Scientist: An arginine in a loop of our target, an HTH arsR-type domain-containing protein from Gammaproteobacteria, pairs with a glutamate in the nanobody's CDR3.

The target is: MVNETDINTDMNQSTKQVAMLAILKALAHPMRLKIIVDLINDEEGAERHCTSFGLTVAKATRSHHFKLLKDVGLISHIDKGNHSLAKLRREELEEEFPGLIRLLKNA

The starting nanobody is: QVQLVESGGGMVQPGGSLRLSCAASGFTFDGYVDSWVRRAPGKGPEWVSDITQDGEIIWYADSVKGRFTISRDNAKNTLYLQMNSLKPEDTALYYCARREIFRLRGGGHWGQGTQVTVSS

A model of the two together, with the target as the first chain:
């Protein structure tokens, strides 16, 4: 059994860079950027159905983009009865990447 | 309970190869980075490599570039490290770790390690 001892320091530096690259790659697409910017500019705590973003693409293509955003941890799915909504993981973003939301809001 | 279990270590001659495995179970979150980290005798930990959950972003320490390859099989929830052209300085206890992208400072989850010994 391994404890969370002193081996974390160098890993945190390298892994933070990899995590930032993953986030930036997920945002480097017009549709994914639009989804995230719309969520940032929504009211706090907004939960939106994936069809509400005005994307004019096939359902499979839309689902792919939401999966990429979910897999990197930018959004979460919220079950609400018979449907699933997307929500920005705003608190986590502010904690781990201070200033990123402010930067994207002005993009 | 979440668990990471390393295997595949052993003794090998310089120039040899080993493949380490890290079996993950009990994890329910998305948005993570998996890592290999090693600790040589009498030394502190040294980061070796990272891979994202989707496998698309991979990073290596300079000391292992070109010799080691990190990979994953998401159907088996298993992380791998292929180690080629092994050198005596690669001798270490090798750990895998899994960390949520948005909680990197929380220490993450670690395995028990698997020993790699490279000697004549």
């Amino acid at each position: 059994m391994v404890n969370e001892t002193d081996i974390n320091t160098d890993m945190n530096q390298s892994t933070k860079q990899v995590a930032m690259l993953a986030i930036l790659k997920a945002l480097a697409h017009p549709m994914r950027l639009k989804i995230i910017v719309d969520l940032i500019n929504d009211e706090e705590g907004a939960e939106r159905h994936c069809t509400s973003f005005g994307l004019t693409v096939a359902k499979a293509t839309r689902s792919h983009h939401f999966k990429l955003l979910k897999d990197v941890g930018l959004i979460s799915h919220i079950d609400k009865g018979n449907h699933s909504l997307a929500k920005l993981r705003r608190e986590e973003l502010e904690e781990e990447f201070p200033g990123l939301i402010r930067l994207l809001k002005n993009a | 309970q979440v668990q990471l279990v390393e295997s595949g270590g052993g003794m090998v001659q310089p120039g040899g190869s080993l493949r380490l495995s890290c079996a993950a179970s009990g994890f329910t979150f998305d948005g993570y980075v998996d890592s290999w980290v090693r600790r040589a005798p009498g030394k502190g930990p040294e980061w070796v490599s990272d891979i994202t959950q989707d496998g698309e972003i991979i990073w290596y320490a300079d000391s292992v570039k070109g010799r080691f390859t990190i990979s994953r099989d998401n159907a088996k929830n298993t992380l791998y490290l292929q180690m080629n052209s092994l050198k005596p300085e690669d001798t270490a206890l090798y750990y895998c770790a899994r960390r949520e992208i948005f909680r990197l400072r929380g220490g993450g989850h670690w395995g028990q390690g698997t020993q790699v010994t490279v000697s004549s």

Colleague: That is target Arg89, numbering each chain sequentially, without an antibody scheme. Every structure and binding outcome here is computed, not measured.

Scientist: Take the first trial, E100D with I101T. Does predicted binding drop?

Colleague: Yes, it drops. Binder Glu100 makes that salt bridge, and Ile101 rests against target Ala19 and Val72. The variant has no reliable placement, so its contacts are unknown. A shorter acid or a smaller hydrophobic surface could be responsible. We keep the start.

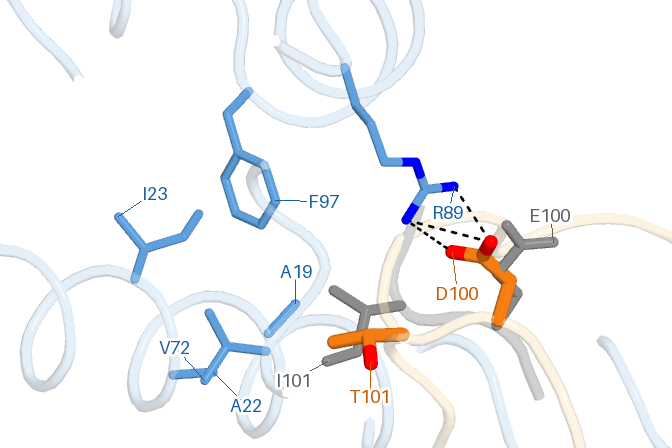
E100D and I101T near target Ala19, Val72 and Arg89, with old side chains gray, new ones orange and target residues blue. Throughout, dashed lines are the polar contacts of just the one model drawn; the text counts only contacts that most of the models share.

Scientist: After S35D, how does the binder compare with the start?

Colleague: It is predicted to bind worse. Binder Ser35 only grazes target Met11 and Thr15. The aspartate variant cannot be positioned with confidence, but burying a charge there may be costly. Serine stays.

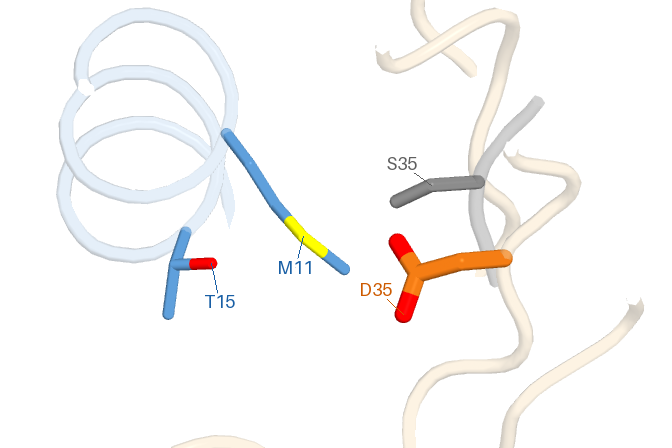
S35D beside target Met11 and Thr15.

Scientist: Does the F102L variant hold on more tightly?

Colleague: Seemingly yes, with a large predicted gain. In CDR3, Phe102 touches target Ile23, Gly73, Leu74, Glu92, Leu93, Glu96 and Phe97. Leucine keeps Glu92, Leu93 and Phe97 and adds Arg89, while binder Leu104 reaches target Glu96. Perhaps the smaller side chain lets the loop settle more comfortably. This becomes the best design so far.

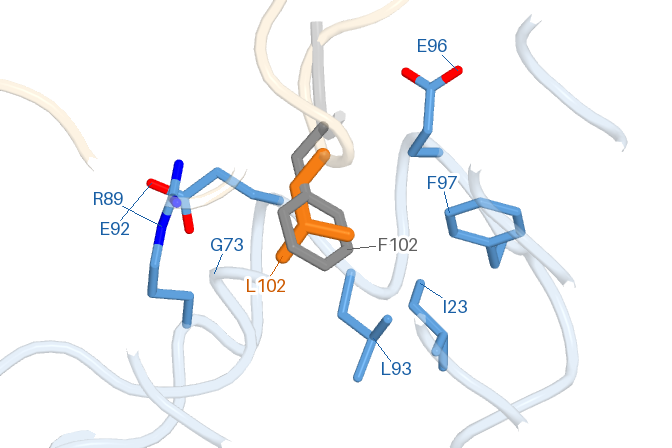
F102L among target Ile23, Arg89, Glu92, Leu93 and Phe97.

Scientist: Say we add D30S and E56D. Gain, loss or no real change?

Colleague: No real change is predicted, and neither is kept. Binder Asp30 forms a salt bridge with target Lys70 but sits near the like-charged Asp71. Serine still touches Lys70, and losing both attraction and repulsion may even out. Binder Asp56 preserves the glutamate's bridge to target Lys25.

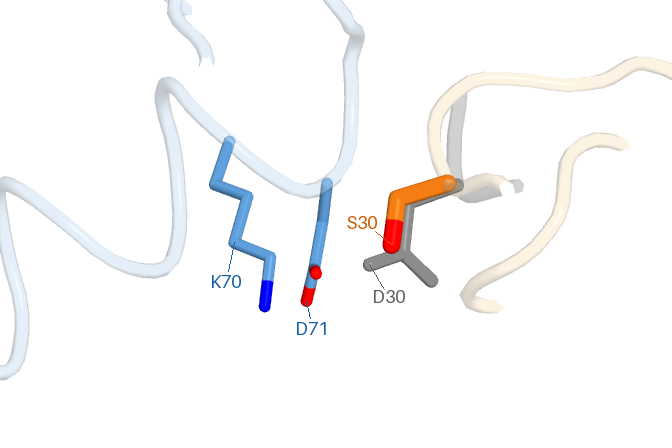
D30S beside target Lys70 and Asp71.

Scientist: What happens to predicted affinity with G107A?

Colleague: It holds steady. Binder Gly107 brushes target Asn8, whereas alanine meets target Glu4. Binder Ala97 and Arg99 lose contact with target Met11, possibly offsetting that addition. Glycine stays.

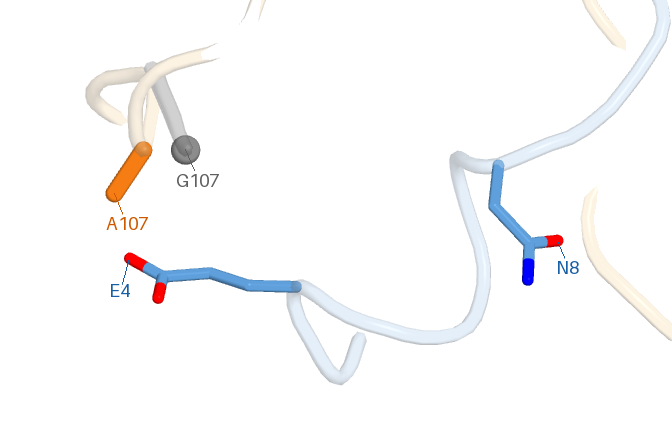
G107A near target Glu4 and Asn8.

Scientist: Judge L102I with G106K. Does binding drop?

Colleague: No, it stays level in the prediction. Like leucine, binder Ile102 touches target Arg89, Glu92 and Leu93, though it trades Phe97 for Gly73. Binder Gly106 has no consistent partner, and lysine only skims target Glu95. Both look tolerated, but neither is carried forward.

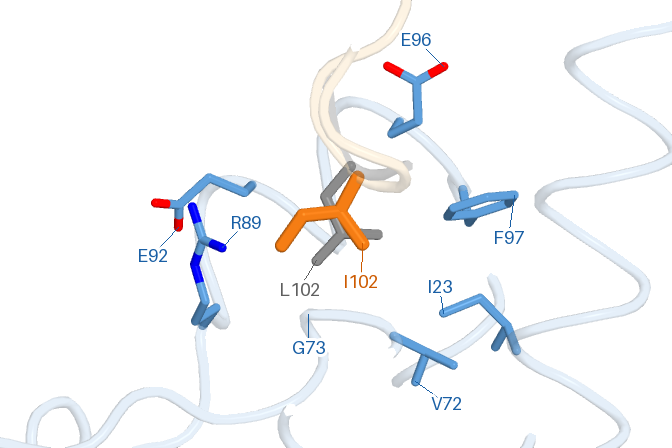
L102I among target Gly73, Arg89, Glu92 and Phe97.

Scientist: Following R105S and G106K, how does the binder compare with the best design so far?

Colleague: It is predicted to bind better. The salt bridge to target Glu95 passes from binder Arg105 to Lys106, and Ser105 hydrogen-bonds to target Glu96, including through the backbone. Engaging both neighboring acids plausibly helps, though neither mutation is tested alone. We keep both.

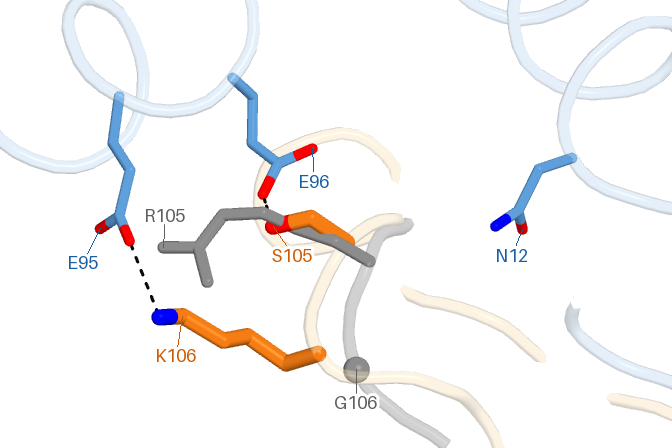
R105S and G106K near target Asn12, Glu95 and Glu96.

Scientist: Does D50Y with I57D tighten the grip?

Colleague: Seemingly not; the modelled grip loosens greatly. In CDR2, Asp50 hydrogen-bonds to target Thr15 and lies against Thr15 and Val18; tyrosine retains only Val18. Binder Ile57 covers target Val18, Leu21 and Ala22, whereas aspartate pairs with Lys25. Binder Val33 and Trp59 also lose contacts on this helix. The new salt bridge probably cannot repay the lost packing and hydrogen bond, and both mutations are dropped.

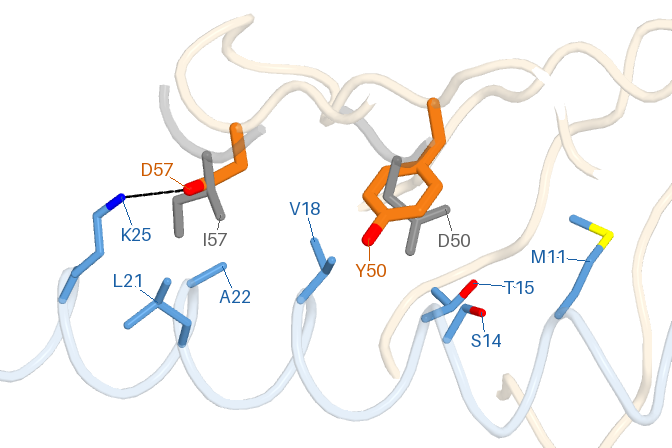
D50Y and I57D along target Thr15, Val18, Leu21, Ala22 and Lys25.

Scientist: Suppose we put in D30Y. Gain, loss or neither?

Colleague: Neither, by prediction. Tyrosine leans on target Lys70, giving up the salt bridge but escaping the repulsion from Asp71. Binder Asp30 remains.

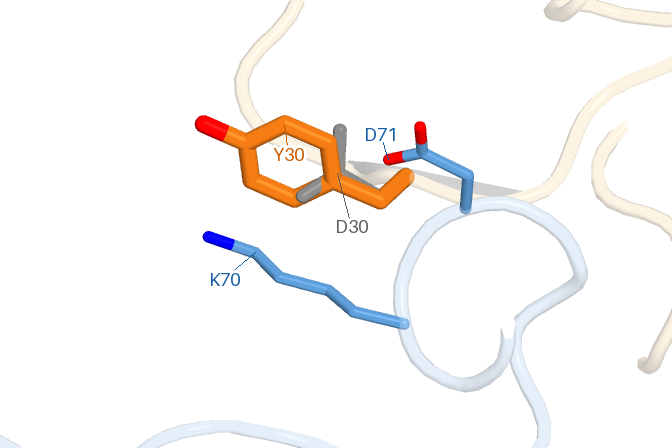
D30Y beside target Lys70 and Asp71.

Scientist: Describe the change in predicted affinity from I57M with L102W.

Colleague: It falls sharply, so neither is kept. Binder Ile57 sits on the hydrophobic helix face, and Leu102 against target Gly73, Arg89, Glu92, Leu93 and Phe97. No trustworthy arrangement emerges for the variant. Tryptophan may be too bulky, as phenylalanine seems to be, but methionine could share the blame.

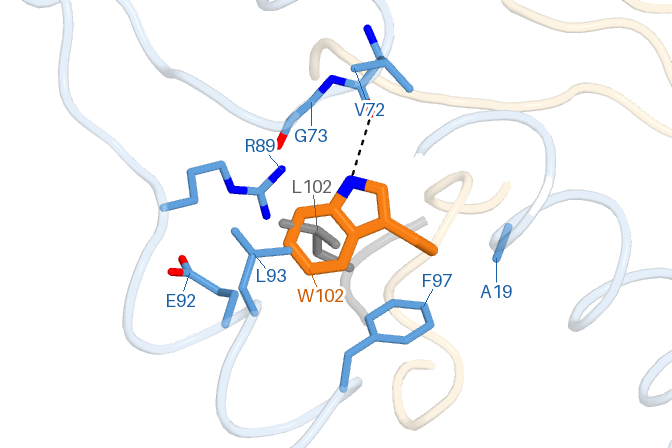
L102W among target Gly73, Arg89, Glu92, Leu93 and Phe97.

Scientist: Consider G31T. Does predicted binding drop?

Colleague: Yes, steeply. In CDR1, Gly31 lightly touches the target stretch from Lys70 to Gly73. Threonine presses against Asp71, Val72 and Gly73. Meanwhile, binder Ile101 loses target Ile23, and binder Arg103 pairs with target Glu92 but approaches the like-charged Arg89. I infer that a branched side chain crowds this close approach. Glycine stays.

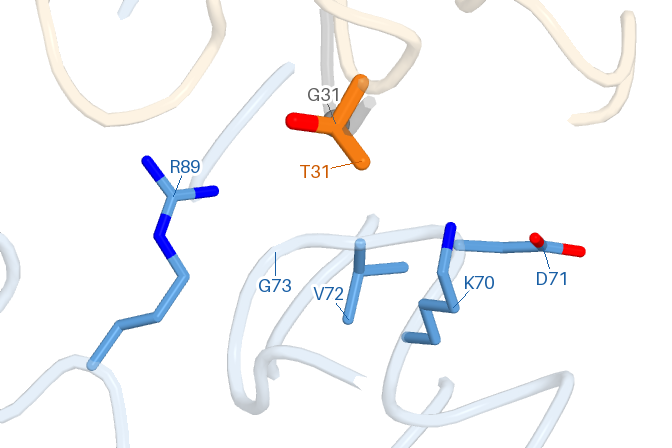
G31T facing target Lys70, Asp71, Val72 and Gly73.

Scientist: Does the D30W variant hold on more tightly?

Colleague: Seemingly not; its predicted grip is similar. Tryptophan rests on target Lys70 in place of the salt bridge. Elsewhere, binder Asp54 gains a bridge to target Lys25, and binder Asp50 loses target Val18. The mutation is set aside.

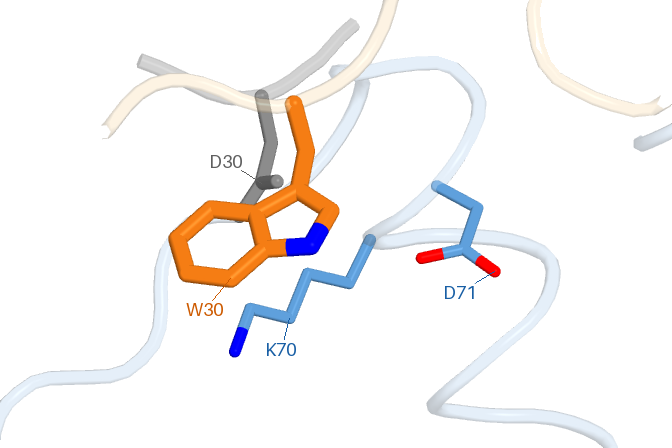
D30W beside target Lys70 and Asp71.

Scientist: Say we introduce D50N. Gain, loss or no real change?

Colleague: A predicted gain. Asparagine keeps the aspartate's contacts with target Thr15 and Val18 and adds a hydrogen bond to Ser14. Nearby, binder Trp47 gains a hydrogen bond to Thr15 as Arg99 loses one. A neutral amide can both donate and accept hydrogen bonds, which probably suits this uncharged patch. This is now the best design so far.

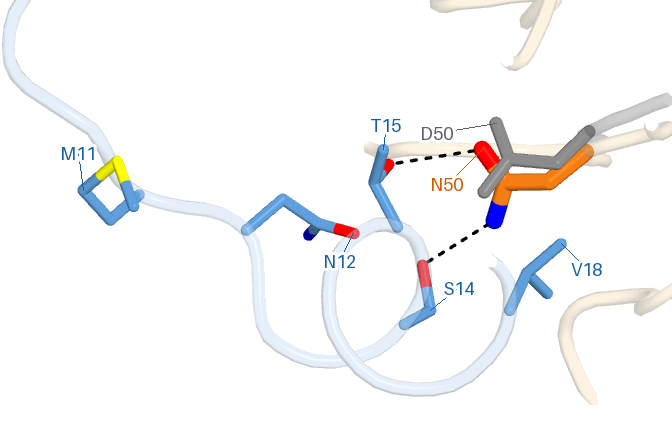
D50N near target Ser14, Thr15 and Val18.

Scientist: How does the binder compare after L102H?

Colleague: It is expected to bind comparably. Histidine keeps target Arg89 and Glu92 and hydrogen-bonds to the arginine, but gives up Gly73, Leu93 and Phe97. Arg89 also switches its salt bridge from binder Glu100 to Asp30. Polar contacts may compensate for the lost packing. Leucine stays.

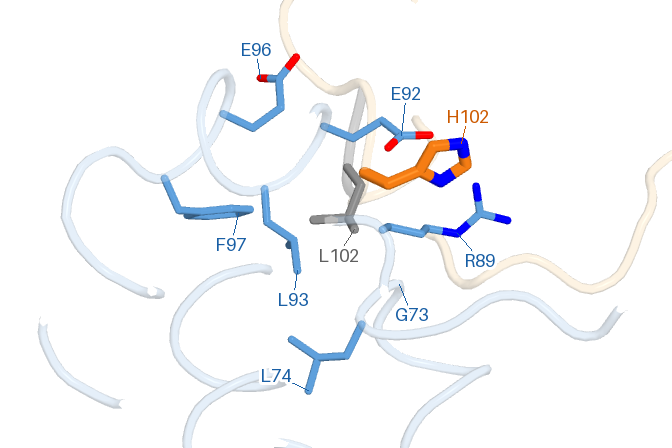
L102H among target Gly73, Arg89, Glu92, Leu93 and Phe97.

Scientist: Does D30S on its own tighten the hold?

Colleague: Seemingly not; the computed hold is much the same. Serine gives up the bridge to target Lys70 and touches Asp71 without a charge conflict, apparently an even trade. We keep aspartate.

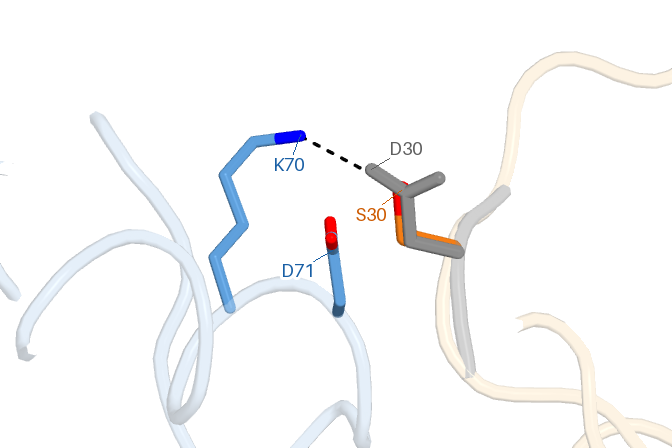
D30S next to target Lys70 and Asp71.

Scientist: With N50Y and L102N, is there a gain, a loss or little change?

Colleague: A large predicted loss. Binder Tyr50 touches only target Val18, forfeiting the hydrogen bonds to Ser14 and Thr15. Binder Asn102 bonds to the backbone of target Gly73 and touches Glu92, but leaves Arg89, Leu93 and Phe97. The nanobody shifts, breaking CDR1's bonds to target Lys70 and Asp71. Tyr50 appears in two poor variants, though never alone, so it is only a suspect. Neither mutation is kept.

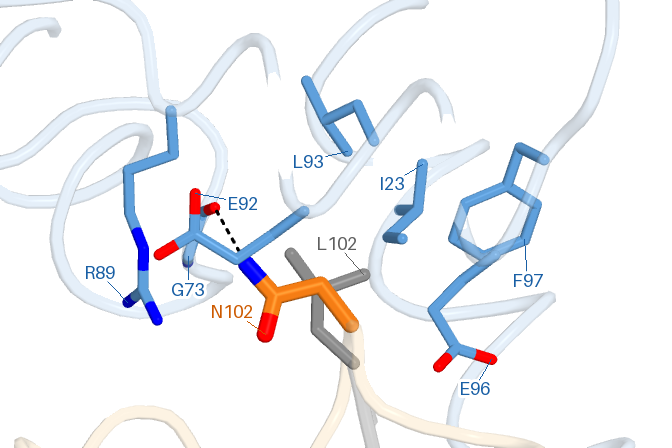
L102N among target Gly73, Arg89, Glu92, Leu93 and Phe97.

Scientist: Which variant ranks highest overall?

Colleague: The one carrying F102L, R105S, G106K and D50N. It is predicted to bind far better than the start, with a confidently modelled interface.

Its sequence is: QVQLVESGGGMVQPGGSLRLSCAASGFTFDGYVDSWVRRAPGKGPEWVSNITQDGEIIWYADSVKGRFTISRDNAKNTLYLQMNSLKPEDTALYYCARREILRLSKGGHWGQGTQVTVSS

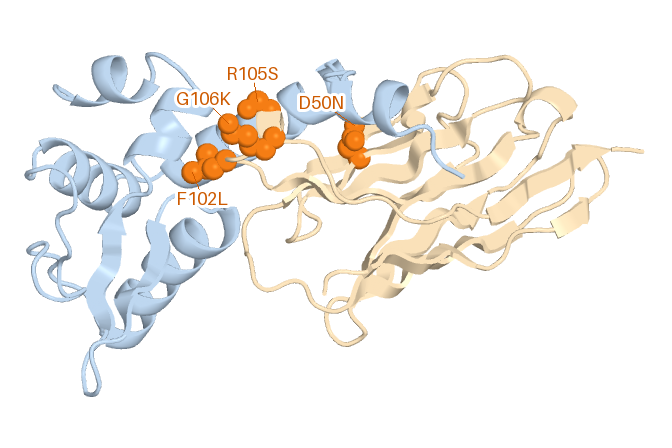
The whole final complex, with the target pale blue, the binder pale orange and side chains that differ from the start as orange spheres.

Scientist: So what does this target want from a binder?

Colleague: The predictions favor a compact, neutral hydrogen-bonding residue at binder position 50, facing target Ser14 and Thr15, with binder Val33, Ile57 and Ile101 covering that helix's hydrophobic surface. At 102 they favor moderate size: leucine, with histidine comparable and isoleucine apparently tolerated. Binder Ser105 and Lys106 together suit target Glu96 and Glu95, while binder Glu100 and Glu56 pair with target Arg89 and Lys25. Position 30 accepts varied side chains, but its neighbor 31 seems best left as glycine.

They disfavor Thr31, Asp35 and Phe102 in the binder. Tyr50, Asp57, Met57, Asp100, Thr101, Trp102 and Asn102 also deserve caution, though the evidence against them comes only from paired mutations.